Refining a minibinder against a Tad2 family protein

The starting design was a helical minibinder of 76 residues, modelled against a Thoeris anti-defense Tad2 family protein from an unclassified Blautia. All structures and binding effects described here came from computer prediction, and none was measured in a laboratory.

Target sequence: MNIYNAVKQALQEKKVMYRREVAELLGCNIAVVIKPTNSYGCCVIETVRRMEGKWVVEKAGTLWNPTADDLQAEDWTSLE

Starting binder: SSEKEVKEKLAEIAENFDKASAKELDKAIDIIVDMMVKKGKLGKDVKKEMIEALKEARKEGEFKKKSLKVLLKVIN

Predicted complex (target, then binder):
């Protein structure tokens, strides 16, 4: 999905988003994902770890500065 | 110095994971994440956060042989 729909879905479903090309990194139980917010701009960066079958936020709060490629990408997906 | 030689050295570290020092693993993390960014597998906008997350996992014992093998597959 494009970035507009990814942000909309993540806000509505209380999820985070990432590029599908990053999905291979999820296999090592550690990922860096984007959480849409309305508090400090568009999005923040989160570090998540897979624990007991669930993704748990380990670190959050760094403001995301998207690249032009991120804005144009169509491979955005959701992570719970 | 070549990408092939770097990948071969990283593969050796993975096969001998239990003998690798913290310094060797942290250096491997730096190299792999940089290669992921260069290959378009990771946005440069999150490079620092990815490095920090992987090194913290290593310090906590959550970065395992399988974790390193997955990262090598990503840059392959």
């Amino acid at each position: 999905m494009n970035i507009y729909n990814a942000v909309k879905q993540a806000l509505q479903e209380k999820k985070v988003m990432y590029r599908r090309e990053v999905a291979e990194l999820l296999g090592c139980n550690i990922a860096v994902v984007i959480k849409p917010t309305n508090s400090y701009g568009c999005c923040v960066i989160e570090t998540v770890r897979r624990m007991e079958g669930k993704w748990v936020v380990e670190k959050a709060g760094t403001l995301w500065n998207p690249t032009a490629d991120d804005l144009q990408a169509e491979d955005w997906t959701s992570l719970e | 110095s070549s990408e092939k030689e770097v990948k071969e050295k990283l593969a050796e570290i993975a096969e001998n994971f239990d003998k690798a020092s913290a310094k060797e693993l942290d250096k491997a993390i730096d190299i792999i994440v940089d290669m992921m960014v260069k290959k378009g597998k990771l946005g440069k906008d999150v490079k620092k956060e990815m490095i920090e997350a992987l090194k913290e996992a290593r310090k906590e014992g959550e970065f395992k042989k399988k974790s390193l093998k997955v990262l090598l597959k990503v840059i392959n």

The binder lay with its third helix across the target's strands, where binder Val46, Glu49, Met50, Ala53 and Ala57 covered target Ile30, Val32, Ile45 and Thr47. At one end, binder Asp45 hydrogen-bonded to target Trp64; farther along, binder Glu52 and Glu60 formed salt bridges with target Lys59 and Arg49. The fourth helix rested against target Glu24, Leu25, Gly27 and Cys28. Each trial mutated the best binder so far, called the incumbent, and was compared with it.

In the first trial, the Ala57Gln variant was predicted to bind on par with the incumbent. The glutamine kept alanine's contact with target Ile30 and added a hydrogen bond to the backbone of target Cys28. Binder Asp45 meanwhile traded its bond to target Trp64 for one to the Asn65 backbone. With no net benefit, the mutation was set aside.

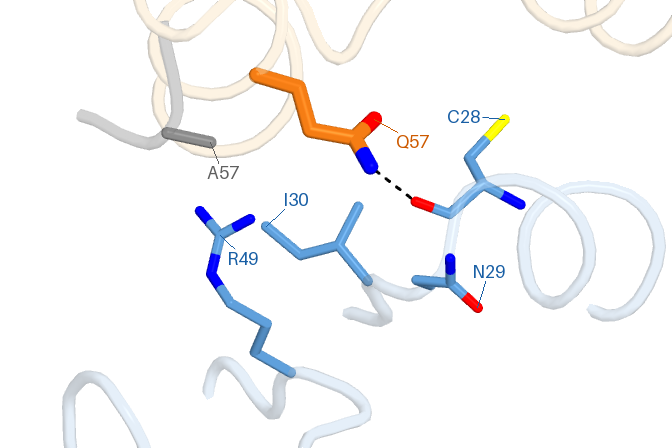
Ala57Gln near target Cys28 and Ile30, with the old side chain in gray, the new one in orange and target residues in blue. Only one of the repeated predictions is pictured each time, with dashes for its possible hydrogen bonds; a bond that most other predictions lack is treated as absent in the text.

Glu62Asn+Leu71Ile looked, in the model, like neither a better nor a worse binder. Loop residue 62 gave up its contact with target Arg49 and only grazed Cys28, while residue 71 moved from target Cys28 to Leu25. A new salt bridge between binder Lys41 and target Glu21 may have offset the losses. The incumbent stayed.

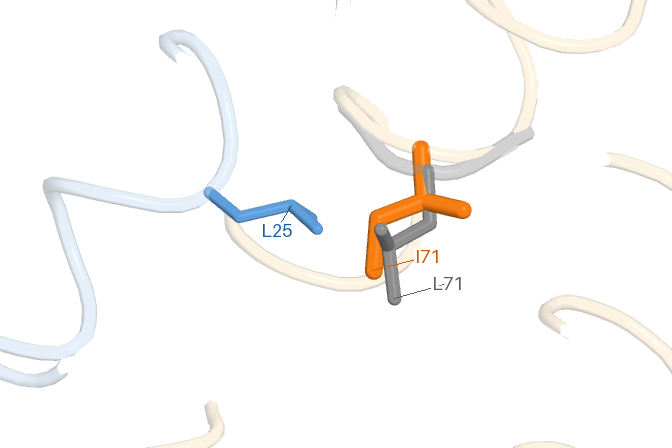
Leu71Ile beside target Leu25, with the old binder superimposed on the new pose.

Met50Ile+Glu56Arg was expected to leave affinity intact. Isoleucine covered target Leu25 and Val32 as methionine had, suggesting that another aliphatic side chain could serve there. Binder Glu56 had only brushed target Arg49, whereas the arginine paired with target Glu58. Smaller contacts came and went elsewhere, and neither mutation was kept.

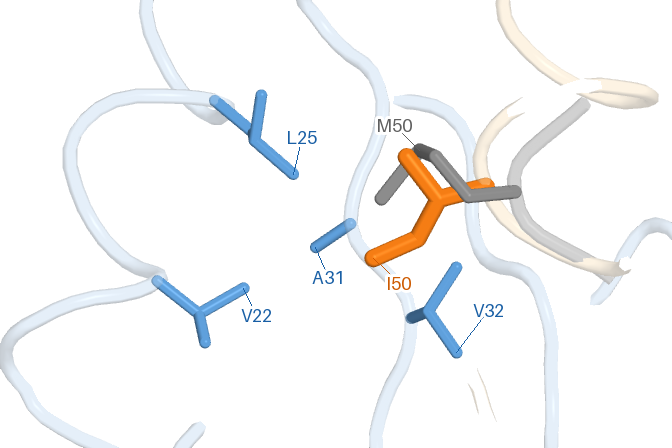
Met50Ile among target Val22, Leu25 and Val32.

With Lys41Met+Ala53Val, the binder was predicted to bind less readily. Loop residue Lys41 had lain at the fringe, near target Glu21 and Val22, while binder Ala53 had sat against target Thr47. A branched valine might have crowded that site, but the variant could not be placed reliably, so the cause remained uncertain.

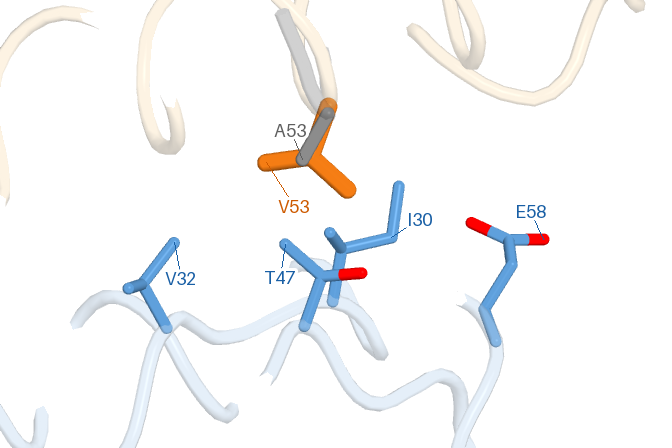
Ala53Val near target Ile30, Val32 and Thr47.

The Asp45Ser+Glu49Ala variant was predicted to show stronger binding. Binder Asp45 had lain close to target Asp70, a repulsive pairing; the neutral serine hydrogen-bonded to that aspartate and retained the bond to Trp64. Binder Glu49 had lain on hydrophobic target Val32 and Ile45, and alanine kept the Val32 contact without a charge. Removing poorly placed carboxylates plausibly explained the gain, although the two contributions could not be separated. This variant became the incumbent.

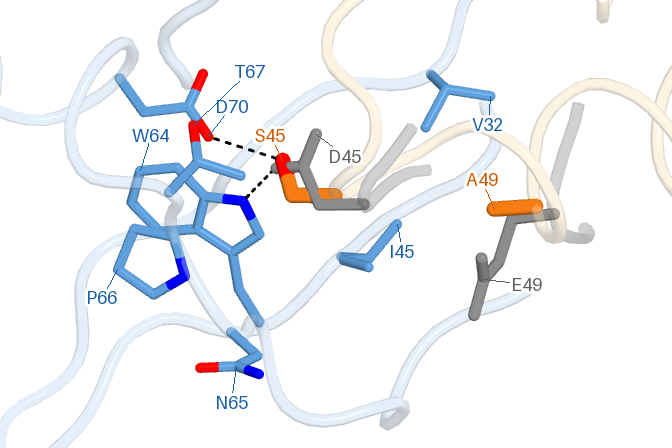
Asp45Ser+Glu49Ala with target Val32, Ile45, Trp64 and Asp70.

Lys66Tyr+Ser67Ala looked no better or worse in the prediction and was dropped. Both positions lay at the edge of the interface on the fourth helix. Lysine had skimmed target Gly27 and tyrosine found no stable partner, while serine and alanine alike scarcely reached target Cys28.

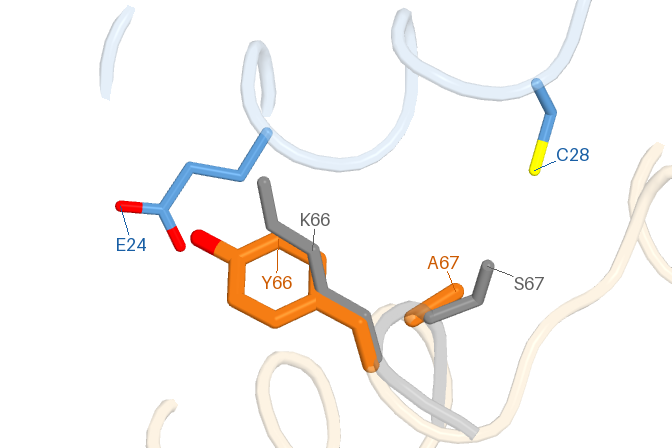
Lys66Tyr+Ser67Ala near target Glu24 and Cys28, with the old binder superimposed on the new pose.

Ala53Asn+Leu71Phe was expected to lower affinity. Residue 53 moved from target Thr47 to Ile30, and residue 71 from target Cys28 to Leu25. A larger, polar amide may have fitted poorly against the isoleucine, though the bulk of the phenylalanine could also have been responsible.

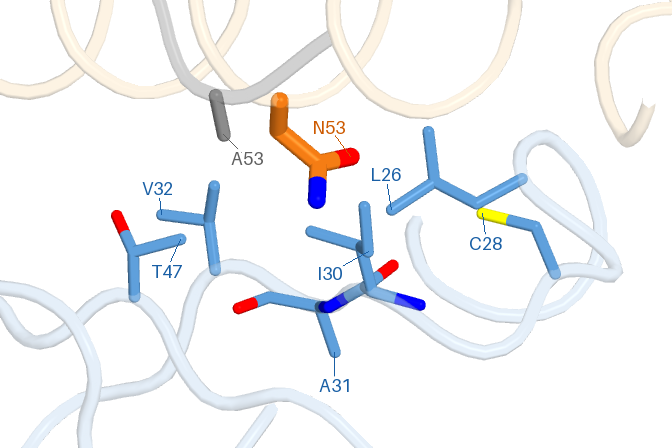
Ala53Asn near target Ile30, Val32 and Thr47.

Carrying Val70Arg, the binder was predicted to bind as before. Valine had rested on target Gly27 and Cys28, whereas arginine made only glancing contact with Glu24, Leu25 and Gly27. The pose shifted: binder Ser45 exchanged its hydrogen bonds to target Trp64 and Asp70 for one to the Asn65 backbone, and binder Met50 reached target Leu26. The valine's packing thus seemed dispensable, but the incumbent stood.

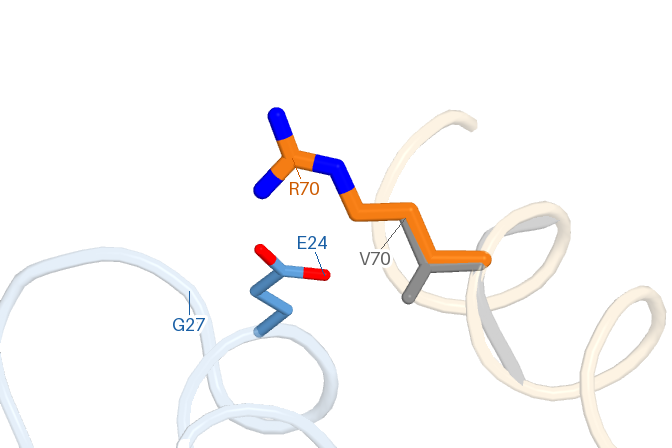
Val70Arg near target Glu24 and Gly27, with the old binder superimposed on the new pose.

The Val46Ile+Ala53Lys variant was predicted to show weaker binding. Residue 46 stayed on target Val32, and the lysine kept target Thr47 while adding Ile30 and a salt bridge to Glu58. Binder Ala49, however, lost touch with target Val32. The larger side chains may have held the helix off the strands, at a cost the salt bridge did not repay.

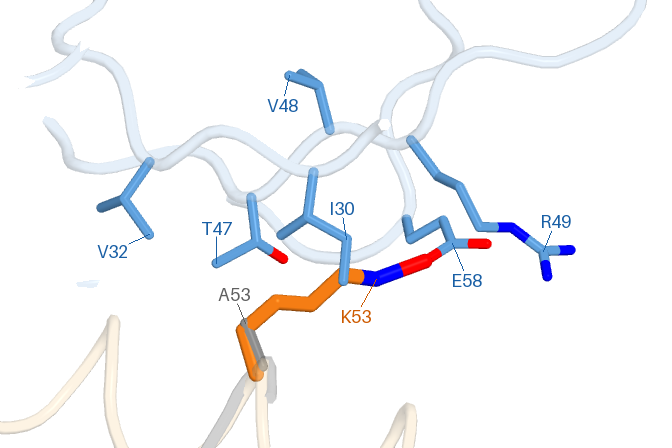
Ala53Lys among target Ile30, Thr47 and Glu58.

Ala49Thr+Ala53Phe looked like a worse binder in the model. Threonine added target Ile45 to the Val32 contact, and phenylalanine added target Ile30 to Thr47, while binder Leu71 left target Cys28. The added contacts did not explain the decline, but enlarging residue 53 had again accompanied a loss, hinting at limited room.

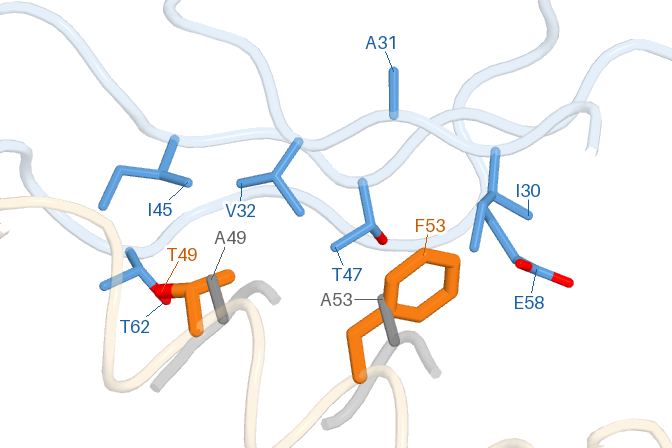
Ala49Thr+Ala53Phe over target Ile30, Val32, Ile45 and Thr47.

Lys66Arg+Val74Ile was expected to leave affinity unchanged. Arginine lost the lysine's faint contact with target Gly27, and residue 74 went from resting on target Glu24 to grazing Glu21. The pose shifted, again turning binder Ser45 toward the target Asn65 backbone. These fourth-helix positions appeared tolerant, and neither mutation was retained.

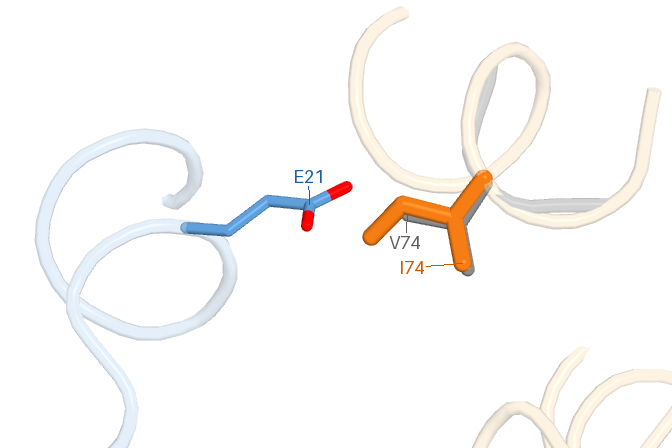
Val74Ile near target Glu21, with the old binder superimposed on the new pose.

With Glu56Asp+Val70Lys, the binder was predicted to bind more readily. The shorter aspartate formed a salt bridge with target Arg49, which glutamate had hardly reached, despite lying near the like charge of target Glu58. The lysine left target Gly27 and Cys28 and only brushed Glu24 and Leu25. As the pose shifted, binder Ser45 switched to the target Asn65 backbone and binder Met50 gained target Val22. Since Val70Arg had brought a similar rearrangement without benefit, the salt bridge was a plausible but unproven cause. Both mutations entered the incumbent.

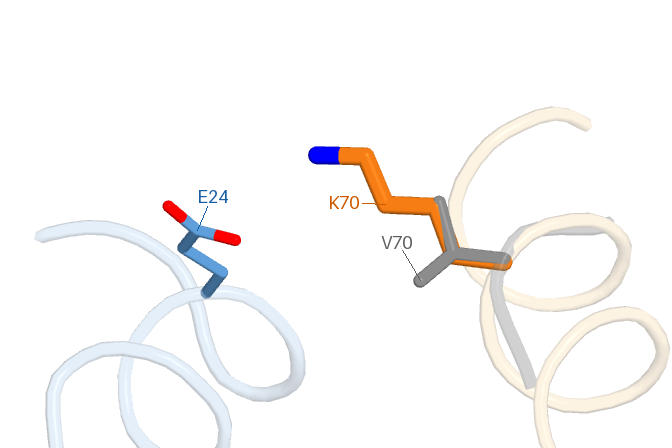
Val70Lys near target Glu24, with the old binder superimposed on the new pose.

Ala57Gln, tried on this incumbent, was predicted to show stronger binding and was carried forward. Alanine now scarcely reached target Ile30, whereas glutamine lay against Leu26 and Ile30 and hydrogen-bonded to the Gly27 backbone. Binder Met36 also regained target Leu25, and binder Ala53 met Ile30. The same mutation had been neutral in the first trial, so its value apparently depended on the pose and the mutations around it.

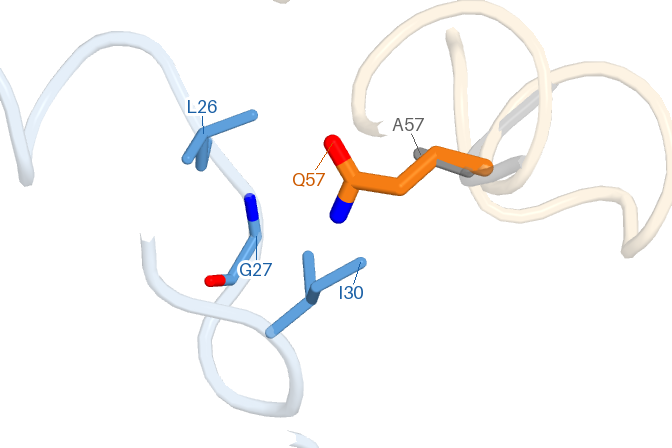
Ala57Gln with target Leu26, Gly27 and Ile30.

Val46Trp+Leu54Pro looked like a worse binder in the prediction. Valine had touched target Ile45; tryptophan instead reached Val32, Ile34 and Trp64 and hydrogen-bonded to Asp70. Proline kept leucine's contact with target Leu26, but binder Asp56 switched from target Arg49 to Lys59, and binder Gln57 left Leu26. Proline lacks the backbone NH that a helix needs and may have distorted this one, although the tryptophan's bulk could not be excluded.

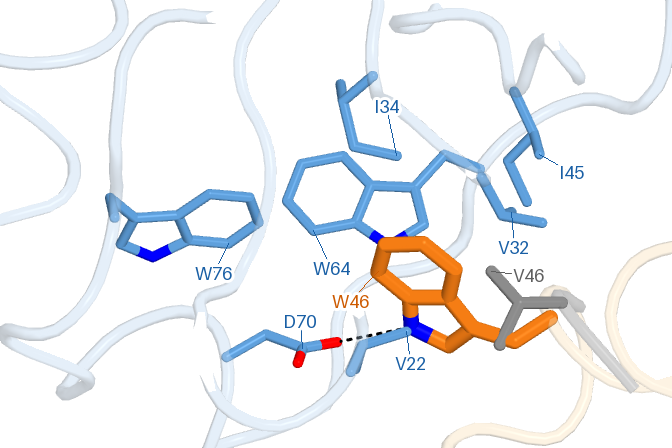
Val46Trp among target Val32, Ile34, Trp64 and Asp70.

Ser45Phe+Ala53Phe was expected to lower affinity sharply, and no dependable pose emerged. Binder Ser45 had nestled against target Trp64 and Asn65, bonding to the latter's backbone, and binder Ala53 against target Leu26 and Ile30. Rings at both sites, with the loss of the hydroxyl, probably kept the helix from seating.

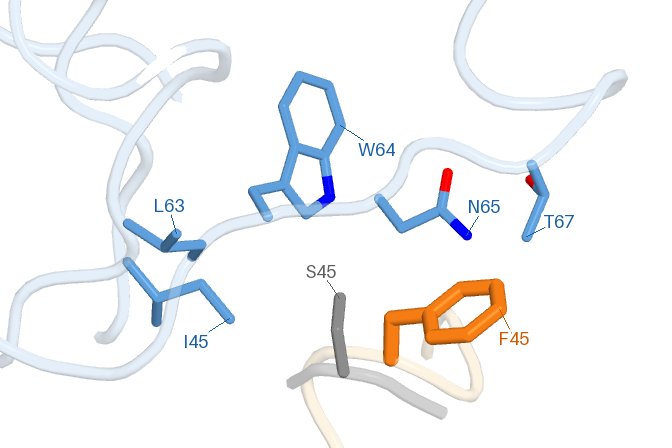
Ser45Phe near target Trp64, Asn65 and Thr67.

Given Met50Tyr, the binder was predicted to bind less readily. Tyrosine touched target Val22, Leu25, Leu26 and Val32, just as methionine had. Yet binder Leu42 lost target Val22, binder Asp56 lost its salt bridge, and binder Gln57 lost its hydrogen bond. This single mutation suggested that a rigid ring fitted the hydrophobic patch only by displacing its neighbours.

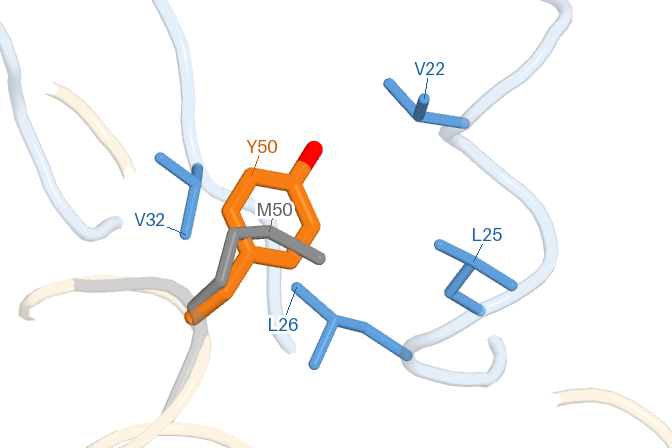
Met50Tyr among target Val22, Leu25, Leu26 and Val32.

The Met50Phe+Val74Trp variant was predicted to show weaker binding. Phenylalanine kept methionine's other partners but lost target Val32. Tryptophan spread over target Glu21, Val22 and Leu25, where valine had only skimmed Leu25, while binder Met36 and Leu42 lost their hold on the same patch. This was consistent with a ring being unwelcome at position 50, though the tryptophan may have shared the blame.

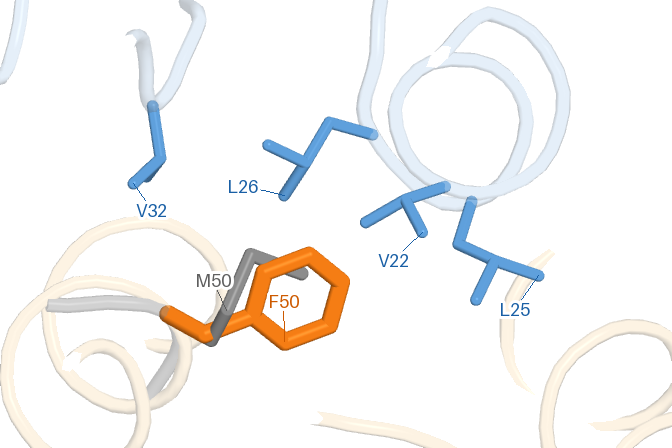
Met50Phe among target Val22, Leu25, Leu26 and Val32.

Glu52Gln looked neither better nor worse in the model and was not adopted. The salt bridge to target Lys59 disappeared and glutamine found no lasting partner, implying that this ion pair had contributed little.

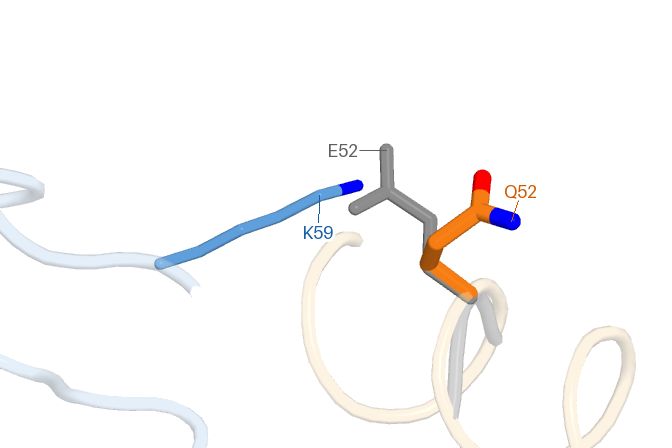
Glu52Gln near target Lys59.

The best design overall therefore carried Asp45Ser+Glu49Ala+Glu56Asp+Ala57Gln+Val70Lys. It was predicted to bind far better than the starting design, with a confidently modelled interface.

Final binder: SSEKEVKEKLAEIAENFDKASAKELDKAIDIIVDMMVKKGKLGKSVKKAMIEALKDQRKEGEFKKKSLKKLLKVIN

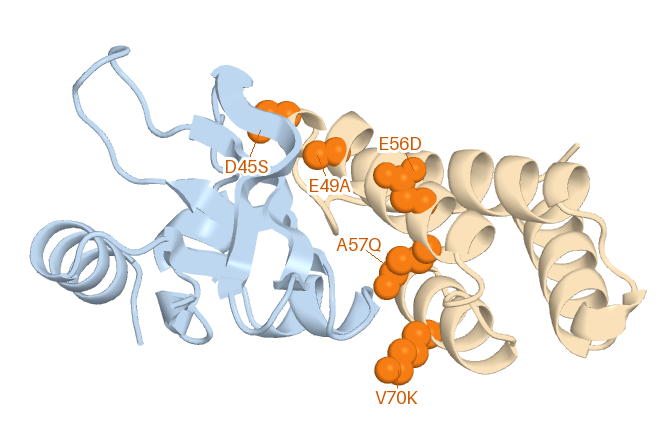
The final complex, with the target in pale blue, the binder in pale orange and the side chains that differ from the start as orange spheres.

The predictions favored a binder whose third helix lay close against the target's hydrophobic Val22, Leu25, Leu26, Ile30, Val32 and Ile45. At its centre, binder position 50 suited a flexible aliphatic side chain such as methionine, supported by Met36, Leu42, Val46, Leu54 and Leu71. Small, uncharged residues were favored at 45 and 49, with serine bonding to the target's loop at Asn65. Alanine was preferred at 53, where every larger replacement accompanied a loss, though none was tested alone. Glutamine at 57 helped in the later pose by reaching the target Gly27 backbone, and acids at 56 and 60 paired with target Arg49. The charge at 52 and much of the fourth helix's edge appeared to matter little. The predictions argued against an acid beside target Asp70, aromatic rings at 50, bulk at 45 or 53, and probably proline within the binding helix.